# Fitting a minibinder to a winged helix-turn-helix regulator

A glycine lay in the middle of the binding site on the target, a bacterial winged helix-turn-helix transcriptional regulator. Having no side chain, it left a patch of helical backbone open to the binder, a helical miniprotein of 89 residues. All structures and binding effects described here were predicted by computation, and none was measured.

Target sequence: MADLDYEKMSGFFKALGNPTRLRIVKELTEGEKCVGEVESSIRVSQANVSQHLTILKAHGIVDCRKEGNARCYYLRQTDLIKKILKLIESKEA

Starting binder: DEEEEEFIEYVLEAFVEEAEERDALDNPELLMLLGFQVGLEGAIRKMDERRRRAGGRGLSDEEYDREFDRFMDRLVDRQMEEFEELLRR

Modelled complex:
Amino acid sequence: MADLDYEKMSGFFKALGNPTRLRIVKELTEGEKCVGEVESSIRVSQANVSQHLTILKAHGIVDCRKEGNARCYYLRQTDLIKKILKLIESKEA
Amino acid sequence: DEEEEEFIEYVLEAFVEEAEERDALDNPELLMLLGFQVGLEGAIRKMDERRRRAGGRGLSDEEYDREFDRFMDRLVDRQMEEFEELLRR
Repeated sequence: MADLDYEKMSGFFKALGNPTRLRIVKELTEGEKCVGEVESSIRVSQANVSQHLTILKAHGIVDCRKEGNARCYYLRQTDLIKKILKLIESKEA
Repeated sequence: DEEEEEFIEYVLEAFVEEAEERDALDNPELLMLLGFQVGLEGAIRKMDERRRRAGGRGLSDEEYDREFDRFMDRLVDRQMEEFEELLRR
């Protein structure tokens, strides 16, 4: 493990460690989704979804591309994210 | 506050115990995932308690997210310190 990984790991966990952002990330495991699609699925306000996606992008968890006037997001670290989600879901009580 | 700090210490102790039980101290990837799992469970428990204490109005979704992020920031910083110490062994 390289020393620079601590900063990246810290940012990664801070960005992913929020219930709303985990729900967004779970939606993106199904594939690329635009902001409106994510918004409909998790029933959180539009402004909040955009803010959370910005945080996730800043930490390398998601990236985006433009489709006309819409921004659509996809996971960058899909295998790691799926492992984390599986772990969290199996521990629900 | 002192109550929050005591809870963070409790979560860190649970993280270390789980890491030892799973023999994860020599596996940095597993150690990181375990730290995240234990930390997230602790943060959810603490924030759910705060929401119940807030009473009638409760925390708005935005207030909950902000407080969750604040708590998680502290917890992750403490876990990274513990992670570094564990790897030193």

That glycine, target Gly17, sat between a hydrophobic surface that included Phe13, Leu16, Ile84 and Ile88 and a polar edge formed by Asn18, Thr20, Arg21 and His52. The binder's second helix covered the hydrophobic surface, while its third ran from the polar edge to target Tyr6. Each round edited the parent, meaning the best design so far.

## The helices on either side of target Gly17

Round 1 changed binder glutamine 37 to methionine, phenylalanine 68 to leucine and glutamate 84 to glycine, and came out far behind in the prediction. In the parent, Gln37 lay against target Leu87 and Lys91, Phe68 covered target Gly17, Asn18 and Pro19, and Glu84 met target Tyr6. The variant could not be placed reliably. Losing a flat ring and putting flexible glycine into a helix may both have contributed.

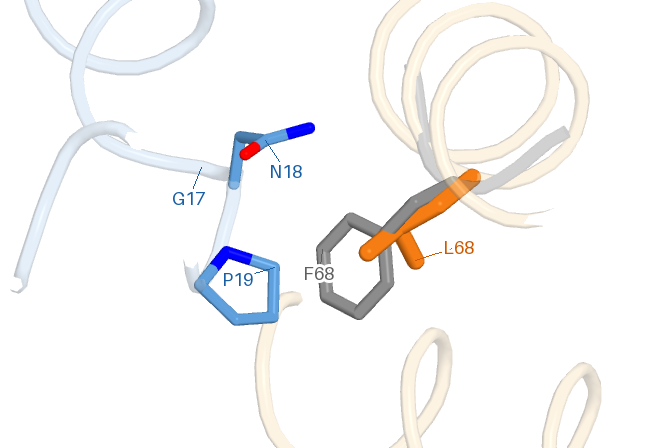
Phenylalanine 68 to leucine, with the old side chain gray, the new one orange, and target Gly17, Asn18 and Pro19 blue. Here and below, any dashes link polar atoms that lie close in one sampled model; a bond that most other predictions lack is treated as absent in the text.

Round 2 changed phenylalanine 36 to methionine, aspartate 65 to leucine and glutamate 84 to tryptophan. The calculation strongly disfavored it and gave no dependable complex. Phe36, on the second helix, had nestled among target Phe13, Leu16, Gly17, Ile84 and Ile88, where flexible methionine may have fitted less well. Leucine could not replace the hydrogen bonds from Asp65 to target Thr20 and His52.

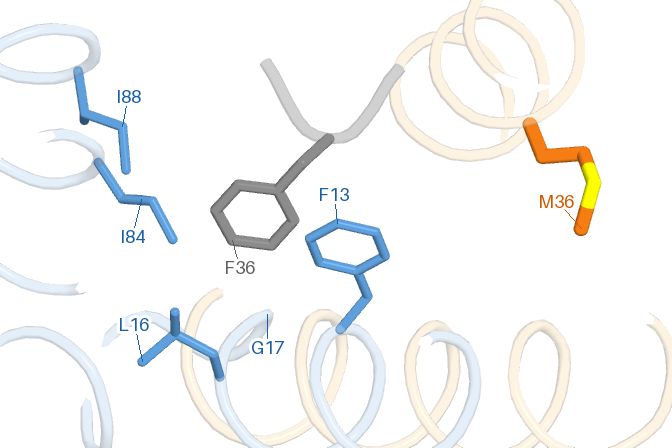
Phenylalanine 36 to methionine, laid onto the parent's pose near target Phe13, Leu16 and Ile88.

In round 3, leucine 33 to phenylalanine, glutamine 37 to glutamate and glutamate 84 to aspartate together scored far below the parent. Leu33 had rested on target Ile84. Extra bulk there, or a negative charge beside target Leu87, might have disturbed the second helix, but the new contacts were too uncertain to tell.

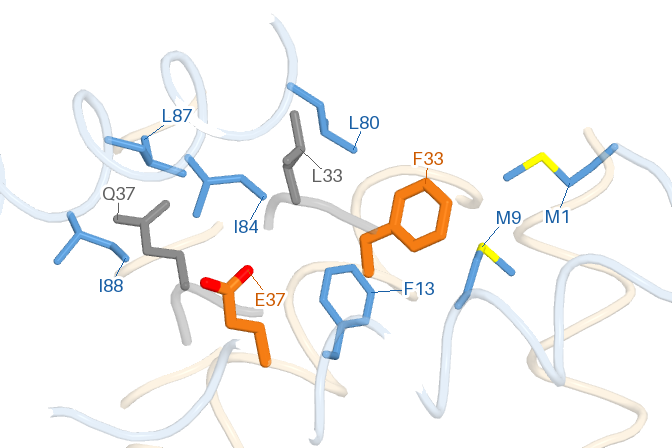
Leucine 33 to phenylalanine and glutamine 37 to glutamate, laid onto the parent's pose near target Ile84, Leu87 and Ile88.

Round 4 combined phenylalanine 36 to tyrosine, phenylalanine 68 to tyrosine and methionine 80 to serine. By the model, it was much less likely to bind, and its position was unresolved. A hydroxyl at 36 would be costly to bury without a partner, and serine was probably too short to cover target Met9, Ser10 and Phe13 as Met80 had.

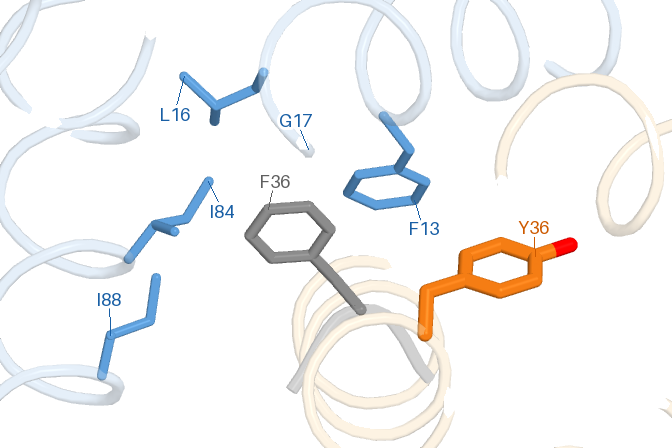
Phenylalanine 36 to tyrosine, laid onto the parent's pose near target Phe13, Gly17 and Ile84.

Round 5 changed only phenylalanine 68 to tyrosine, and scored below the parent. The ring still covered target Gly17, Asn18 and Pro19, and now formed a hydrogen bond to the Gly17 backbone. Elsewhere, binder Gln37 lost touch with target Lys91. The new bond was not enough to improve this design, perhaps because a hydroxyl must give up water to make one.

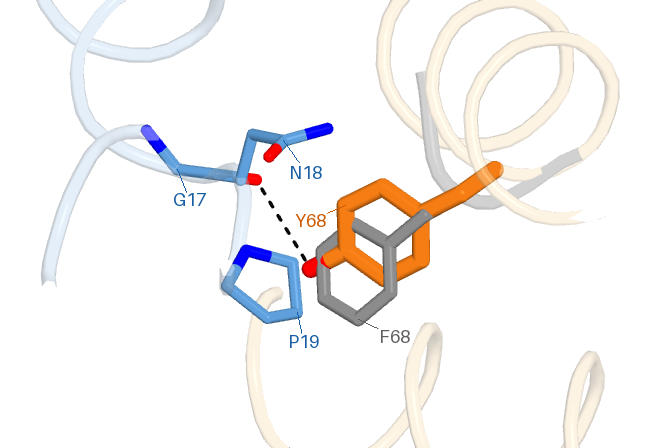
Phenylalanine 68 to tyrosine beside target Gly17, Asn18 and Pro19.

Round 6 joined glutamate 29 to glutamine, phenylalanine 36 to valine and phenylalanine 68 to tyrosine in one variant, which fell far behind in the prediction. No trustworthy arrangement emerged. Neutral glutamine could not keep the salt bridge from Glu29 to target Lys83, and valine would probably have left much of the space around Phe36 empty.

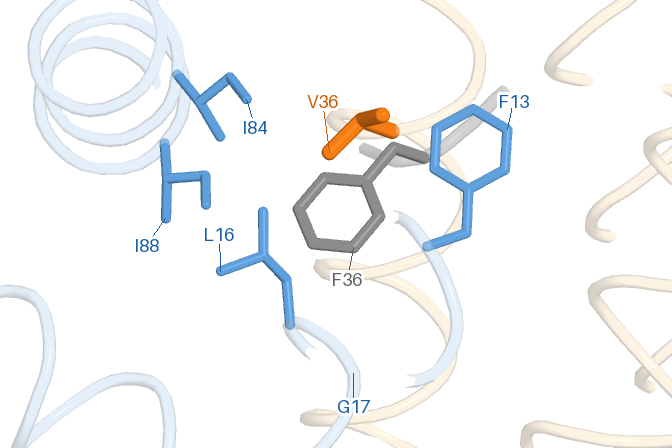
Phenylalanine 36 to valine among target Phe13, Leu16, Ile84 and Ile88.

## The polar edge and the flanking surfaces

Round 7 changed glutamine 37 to lysine, aspartate 65 to alanine and glutamate 84 to lysine, and was disfavored by the calculation. Lys37 still met target Leu87 but not Lys91, and Lys84 still lay on target Tyr6. Ala65 lost the hydrogen bonds to target Thr20 and His52, and binder Phe68 slipped off target Gly17. Those missing bonds were a plausible cause, though the alanine was never tested alone.

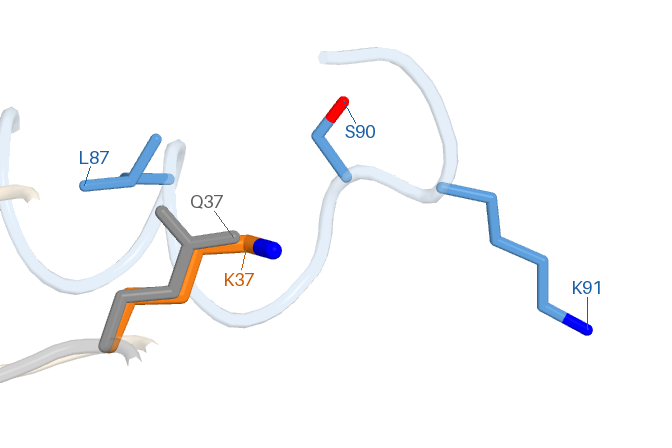
Glutamine 37 to lysine near target Leu87, Ser90 and Lys91.

With proline 28 to lysine, methionine 32 to histidine and glutamate 62 to arginine, round 8 scored far below the parent. Pro28 had touched target Met1, Met32 had covered target Met9 and Phe13, and Glu62 had only grazed target Asn48. The variant found no convincing placement, possibly because polar side chains now faced a greasy surface.

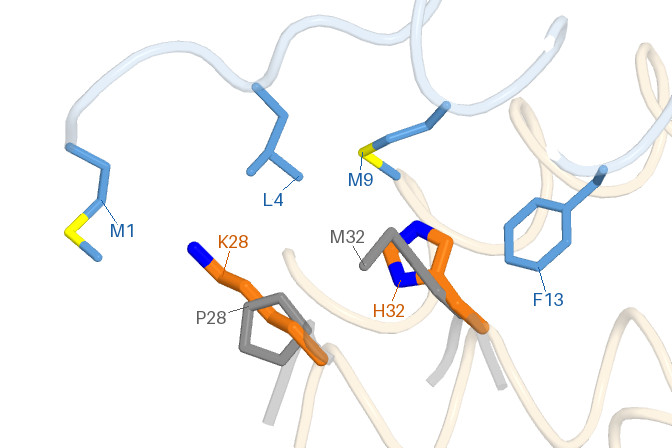
Methionine 32 to histidine and proline 28 to lysine near target Met1, Leu4, Met9 and Phe13.

Round 9 introduced phenylalanine 68 to lysine, valine 76 to isoleucine and glutamate 84 to glycine. The model judged binding much less likely and left the geometry uncertain. Lysine was probably a poor substitute for a ring against target Pro19. Isoleucine added bulk where Val76 had met target Ser10, Phe13 and Lys14, but its effect could not be separated.

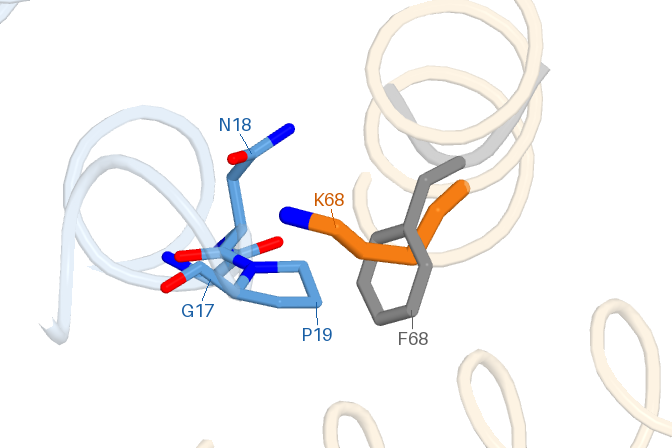
Phenylalanine 68 to lysine, laid onto the parent's pose beside target Gly17, Asn18 and Pro19.

Round 10 changed leucine 40 to glutamine, phenylalanine 68 to tyrosine and valine 76 to isoleucine, and was strongly disfavored by the calculation. Leu40 had fitted against target Gly17, Leu22 and Ile88, a largely nonpolar setting that would suit an amide poorly. Without a reliable structure of the variant, this remained an inference.

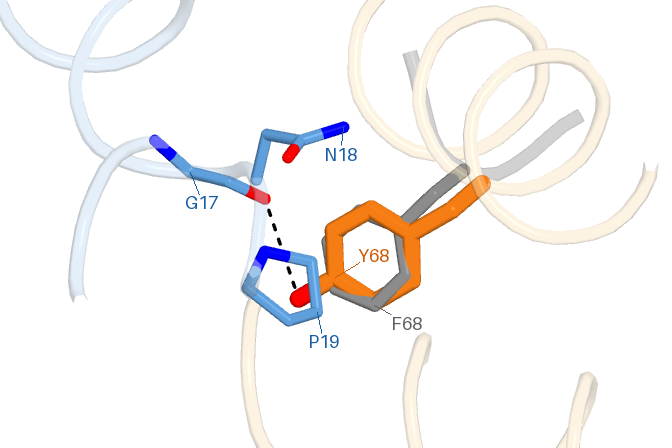
Phenylalanine 68 to tyrosine with target Gly17, Asn18 and Pro19.

## Target Lys14 and the hydrophobic surface

Round 11 changed aspartate 73 to glycine and came out ahead in the prediction, replacing the starting design as parent. Asp73, on the third helix, had leaned against target Lys14, which glycine hardly reached. Binder Phe68 also lost contact with target Gly17. These contacts did not explain the gain.

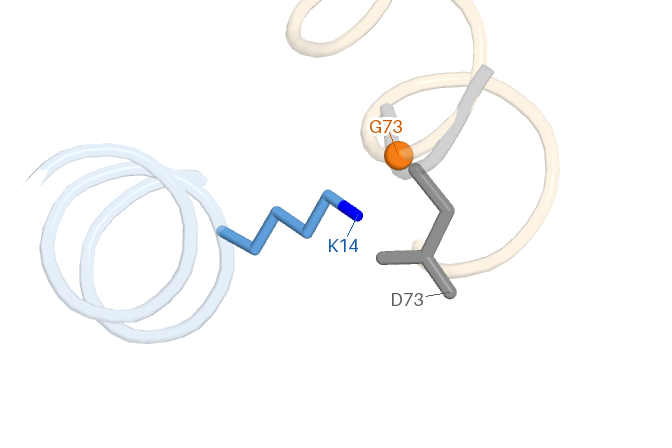
Aspartate 73 to glycine beside target Lys14.

In round 12, glutamine 37 to lysine, methionine 72 to phenylalanine and glutamine 79 to methionine scored above the parent, and all were carried forward. Position 37 gave up its contact with target Lys91 and a hydrogen bond to the backbone of target Leu87, and lay along target Leu87 and Ile88. Phe72 reached target Lys14 as well as the Gly17 that Met72 had covered. Position 79 made no lasting contact in either form, and binder Met80 shifted from target Phe13 to Tyr6. A broad ring over exposed backbone may have helped, but no edit was isolated.

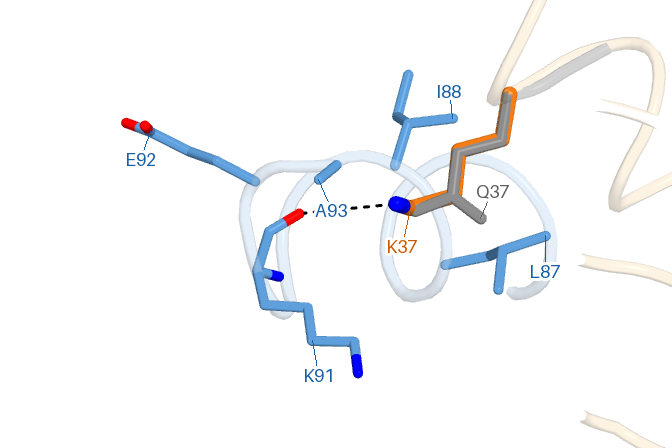
Glutamine 37 to lysine near target Leu87, Ile88 and Lys91.

Round 13 changed binder leucine 33 to alanine, phenylalanine 36 to leucine and leucine 87 to valine, and came out far behind in the prediction. Ala33 lost most of leucine's packing against target Lys83 and Ile84. Leu36 retained target Phe13, Leu16 and Ile88 but no longer reached Gly17 or Ile84, and Val87 lost a faint contact with target Tyr6. New contacts elsewhere apparently did not repay the thinner packing along the second helix.

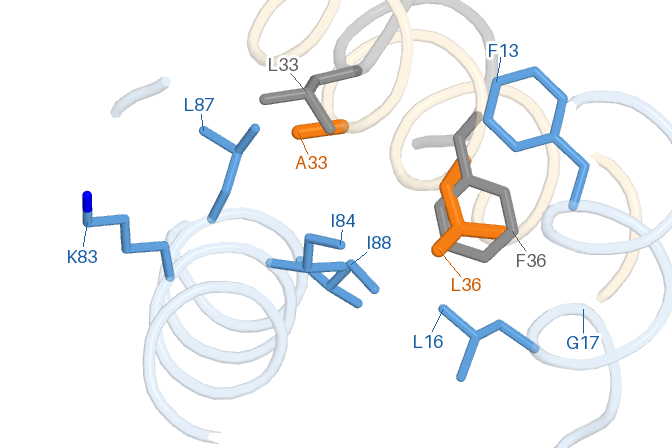
Phenylalanine 36 to leucine and leucine 33 to alanine near target Phe13, Gly17, Lys83 and Ile84.

## The target's ends and the surface around Pro19

Round 14 changed glutamate 18 to glutamine and scored level with the parent, which was retained. Glu18, on the first helix, had only brushed target Ala93, and glutamine made no steady contact. The charge at this peripheral position seemed to matter little.

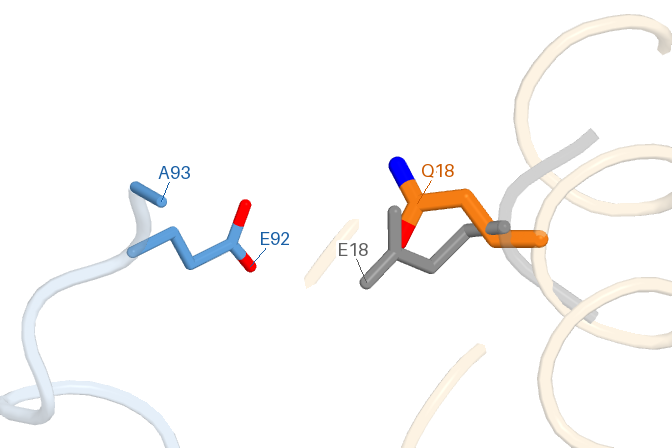
Glutamate 18 to glutamine near target Glu92 and Ala93.

Round 15 combined phenylalanine 68 to tyrosine, phenylalanine 83 to isoleucine and glutamate 84 to arginine. The calculation favored it, and it became the parent. Tyr68 kept target Asn18 and Pro19, regained Gly17 and hydrogen bonded to its backbone. Ile83 largely withdrew from target Leu4 and Tyr6, while Arg84 stayed against that tyrosine. Binder Ile44 gained target Pro19, and binder Met32 traded target Met9 for Leu4. Tyr68 had made the same hydrogen bond in round 5 and scored lower, so the gain may have depended on its companions or on the altered parent.

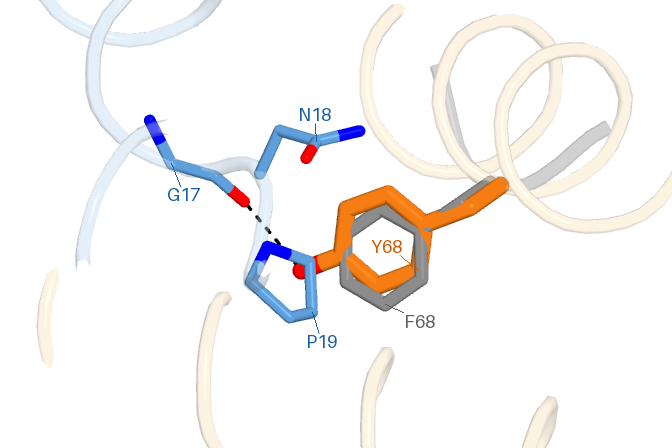
Phenylalanine 68 to tyrosine next to target Gly17, Asn18 and Pro19.

Round 16 changed leucine 40 to methionine, tyrosine 68 to histidine and aspartate 77 to serine, making binding much less likely by the model. Met40 kept target Gly17 but lost Leu22 and Ile88. His68 preserved the backbone hydrogen bond yet packed only against target Pro19, which binder Ile44 no longer reached. At 77, a salt bridge to target Lys14 became a hydrogen bond. Reduced packing and the lost charge pair could each have been costly.

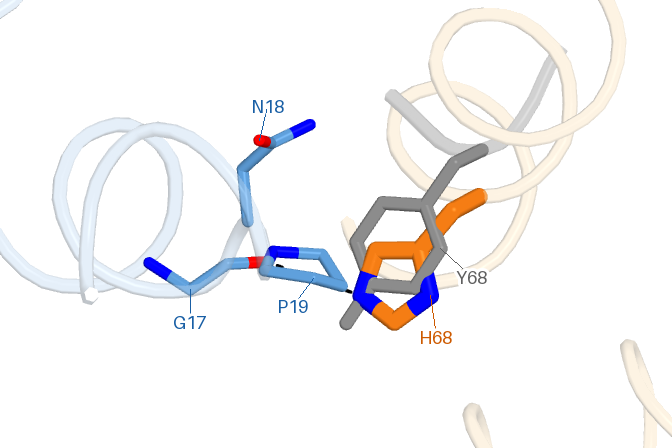
Tyrosine 68 to histidine beside target Gly17, Asn18 and Pro19.

In round 17, binder glutamate 29 to arginine, isoleucine 44 to methionine and leucine 87 to phenylalanine scored below the parent. Met44 still covered target Pro19, and Phe87 remained marginal near target Tyr6. The clearest loss was the salt bridge from position 29 to target Lys83, which suggested that reversing this charge was unhelpful.

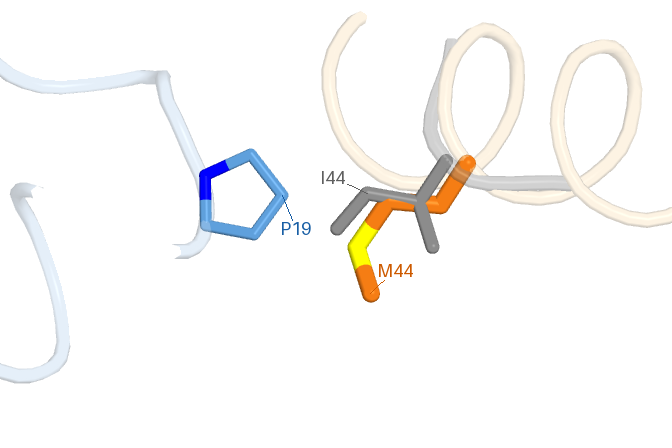
Isoleucine 44 to methionine beside target Pro19.

## Between target Phe13 and Ile88

Round 18 changed phenylalanine 36 to leucine, aspartate 65 to glutamine and valine 76 to glutamate, and was strongly disfavored by the calculation. Leu36 again fell short of target Gly17 and Ile84. Gln65 touched target His52 but lacked aspartate's hydrogen bonds, and binder Glu29 lost its salt bridge. A new hydrogen bond from Glu76 to target Ser10 apparently could not compensate.

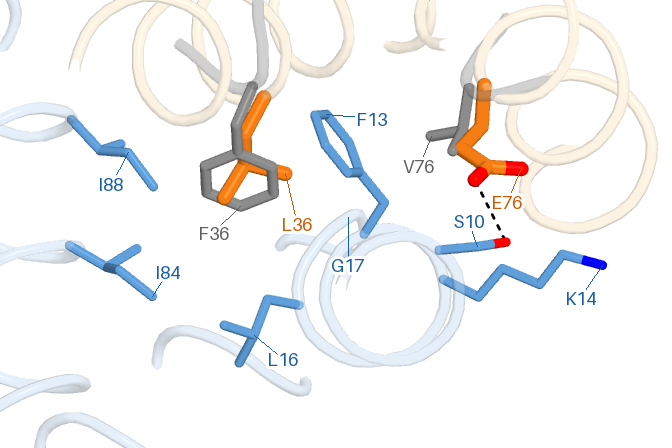
Phenylalanine 36 to leucine and valine 76 to glutamate near target Ser10, Phe13, Lys14 and Ile88.

Round 19 combined phenylalanine 36 to tyrosine, lysine 37 to tyrosine and aspartate 77 to tryptophan, and landed far behind in the prediction. Its contacts could not be read with confidence. The tyrosines may have crowded the surface around target Ile88, and tryptophan could not form Asp77's salt bridge with target Lys14.

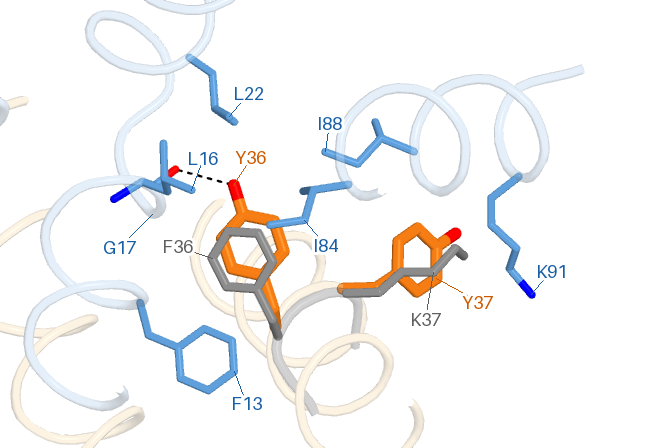
Phenylalanine 36 to tyrosine and lysine 37 to tyrosine near target Phe13, Leu22, Ile88 and Lys91.

## The whole interface

The best design came from round 15 and scored far above the start, with a confidently predicted interface. It carried the edits to Lys37, Tyr68, Phe72, Gly73, Met79, Ile83 and Arg84.

Final binder: DEEEEEFIEYVLEAFVEEAEERDALDNPELLMLLGFKVGLEGAIRKMDERRRRAGGRGLSDEEYDREYDRFFGRLVDRMMEEIRELLRR

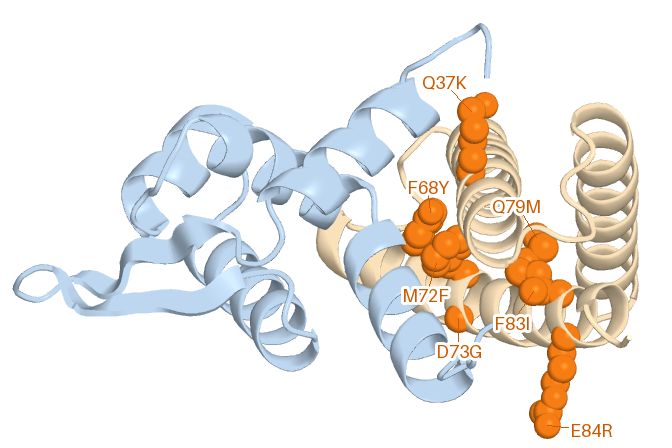
The final complex, with the target pale blue, the binder pale orange and side chains that differ from the start as orange spheres.

The predictions favored a binder that surrounded target Gly17 with large hydrophobic side chains: Phe36 and Leu40 from the second helix and aromatic rings at 68 and 72 from the third. Binder Met32, Leu33, Ile44, Val76 and Met80 extended this nonpolar surface, while the long side chains of Lys37 and Arg84 lay on target Leu87 and Tyr6, respectively. Around the rim, the favored designs kept acidic residues, with Glu29 facing target Lys83, Asp65 facing Thr20 and His52, Asp69 facing Asn18 and Arg21, and Asp77 facing Lys14.

The calculation disfavored every variant that replaced binder Phe36 or Leu40, put leucine, lysine or histidine at 68, made 32 or 80 polar, or removed the acid at 29, 65 or 77. Those edits always came with others, and Asp69 was never varied, so individual contributions remained uncertain. Overall, the predictions favored keeping the center fully packed and the rim charges paired, and disfavored designs that gave up either, even when they gained a hydrogen bond.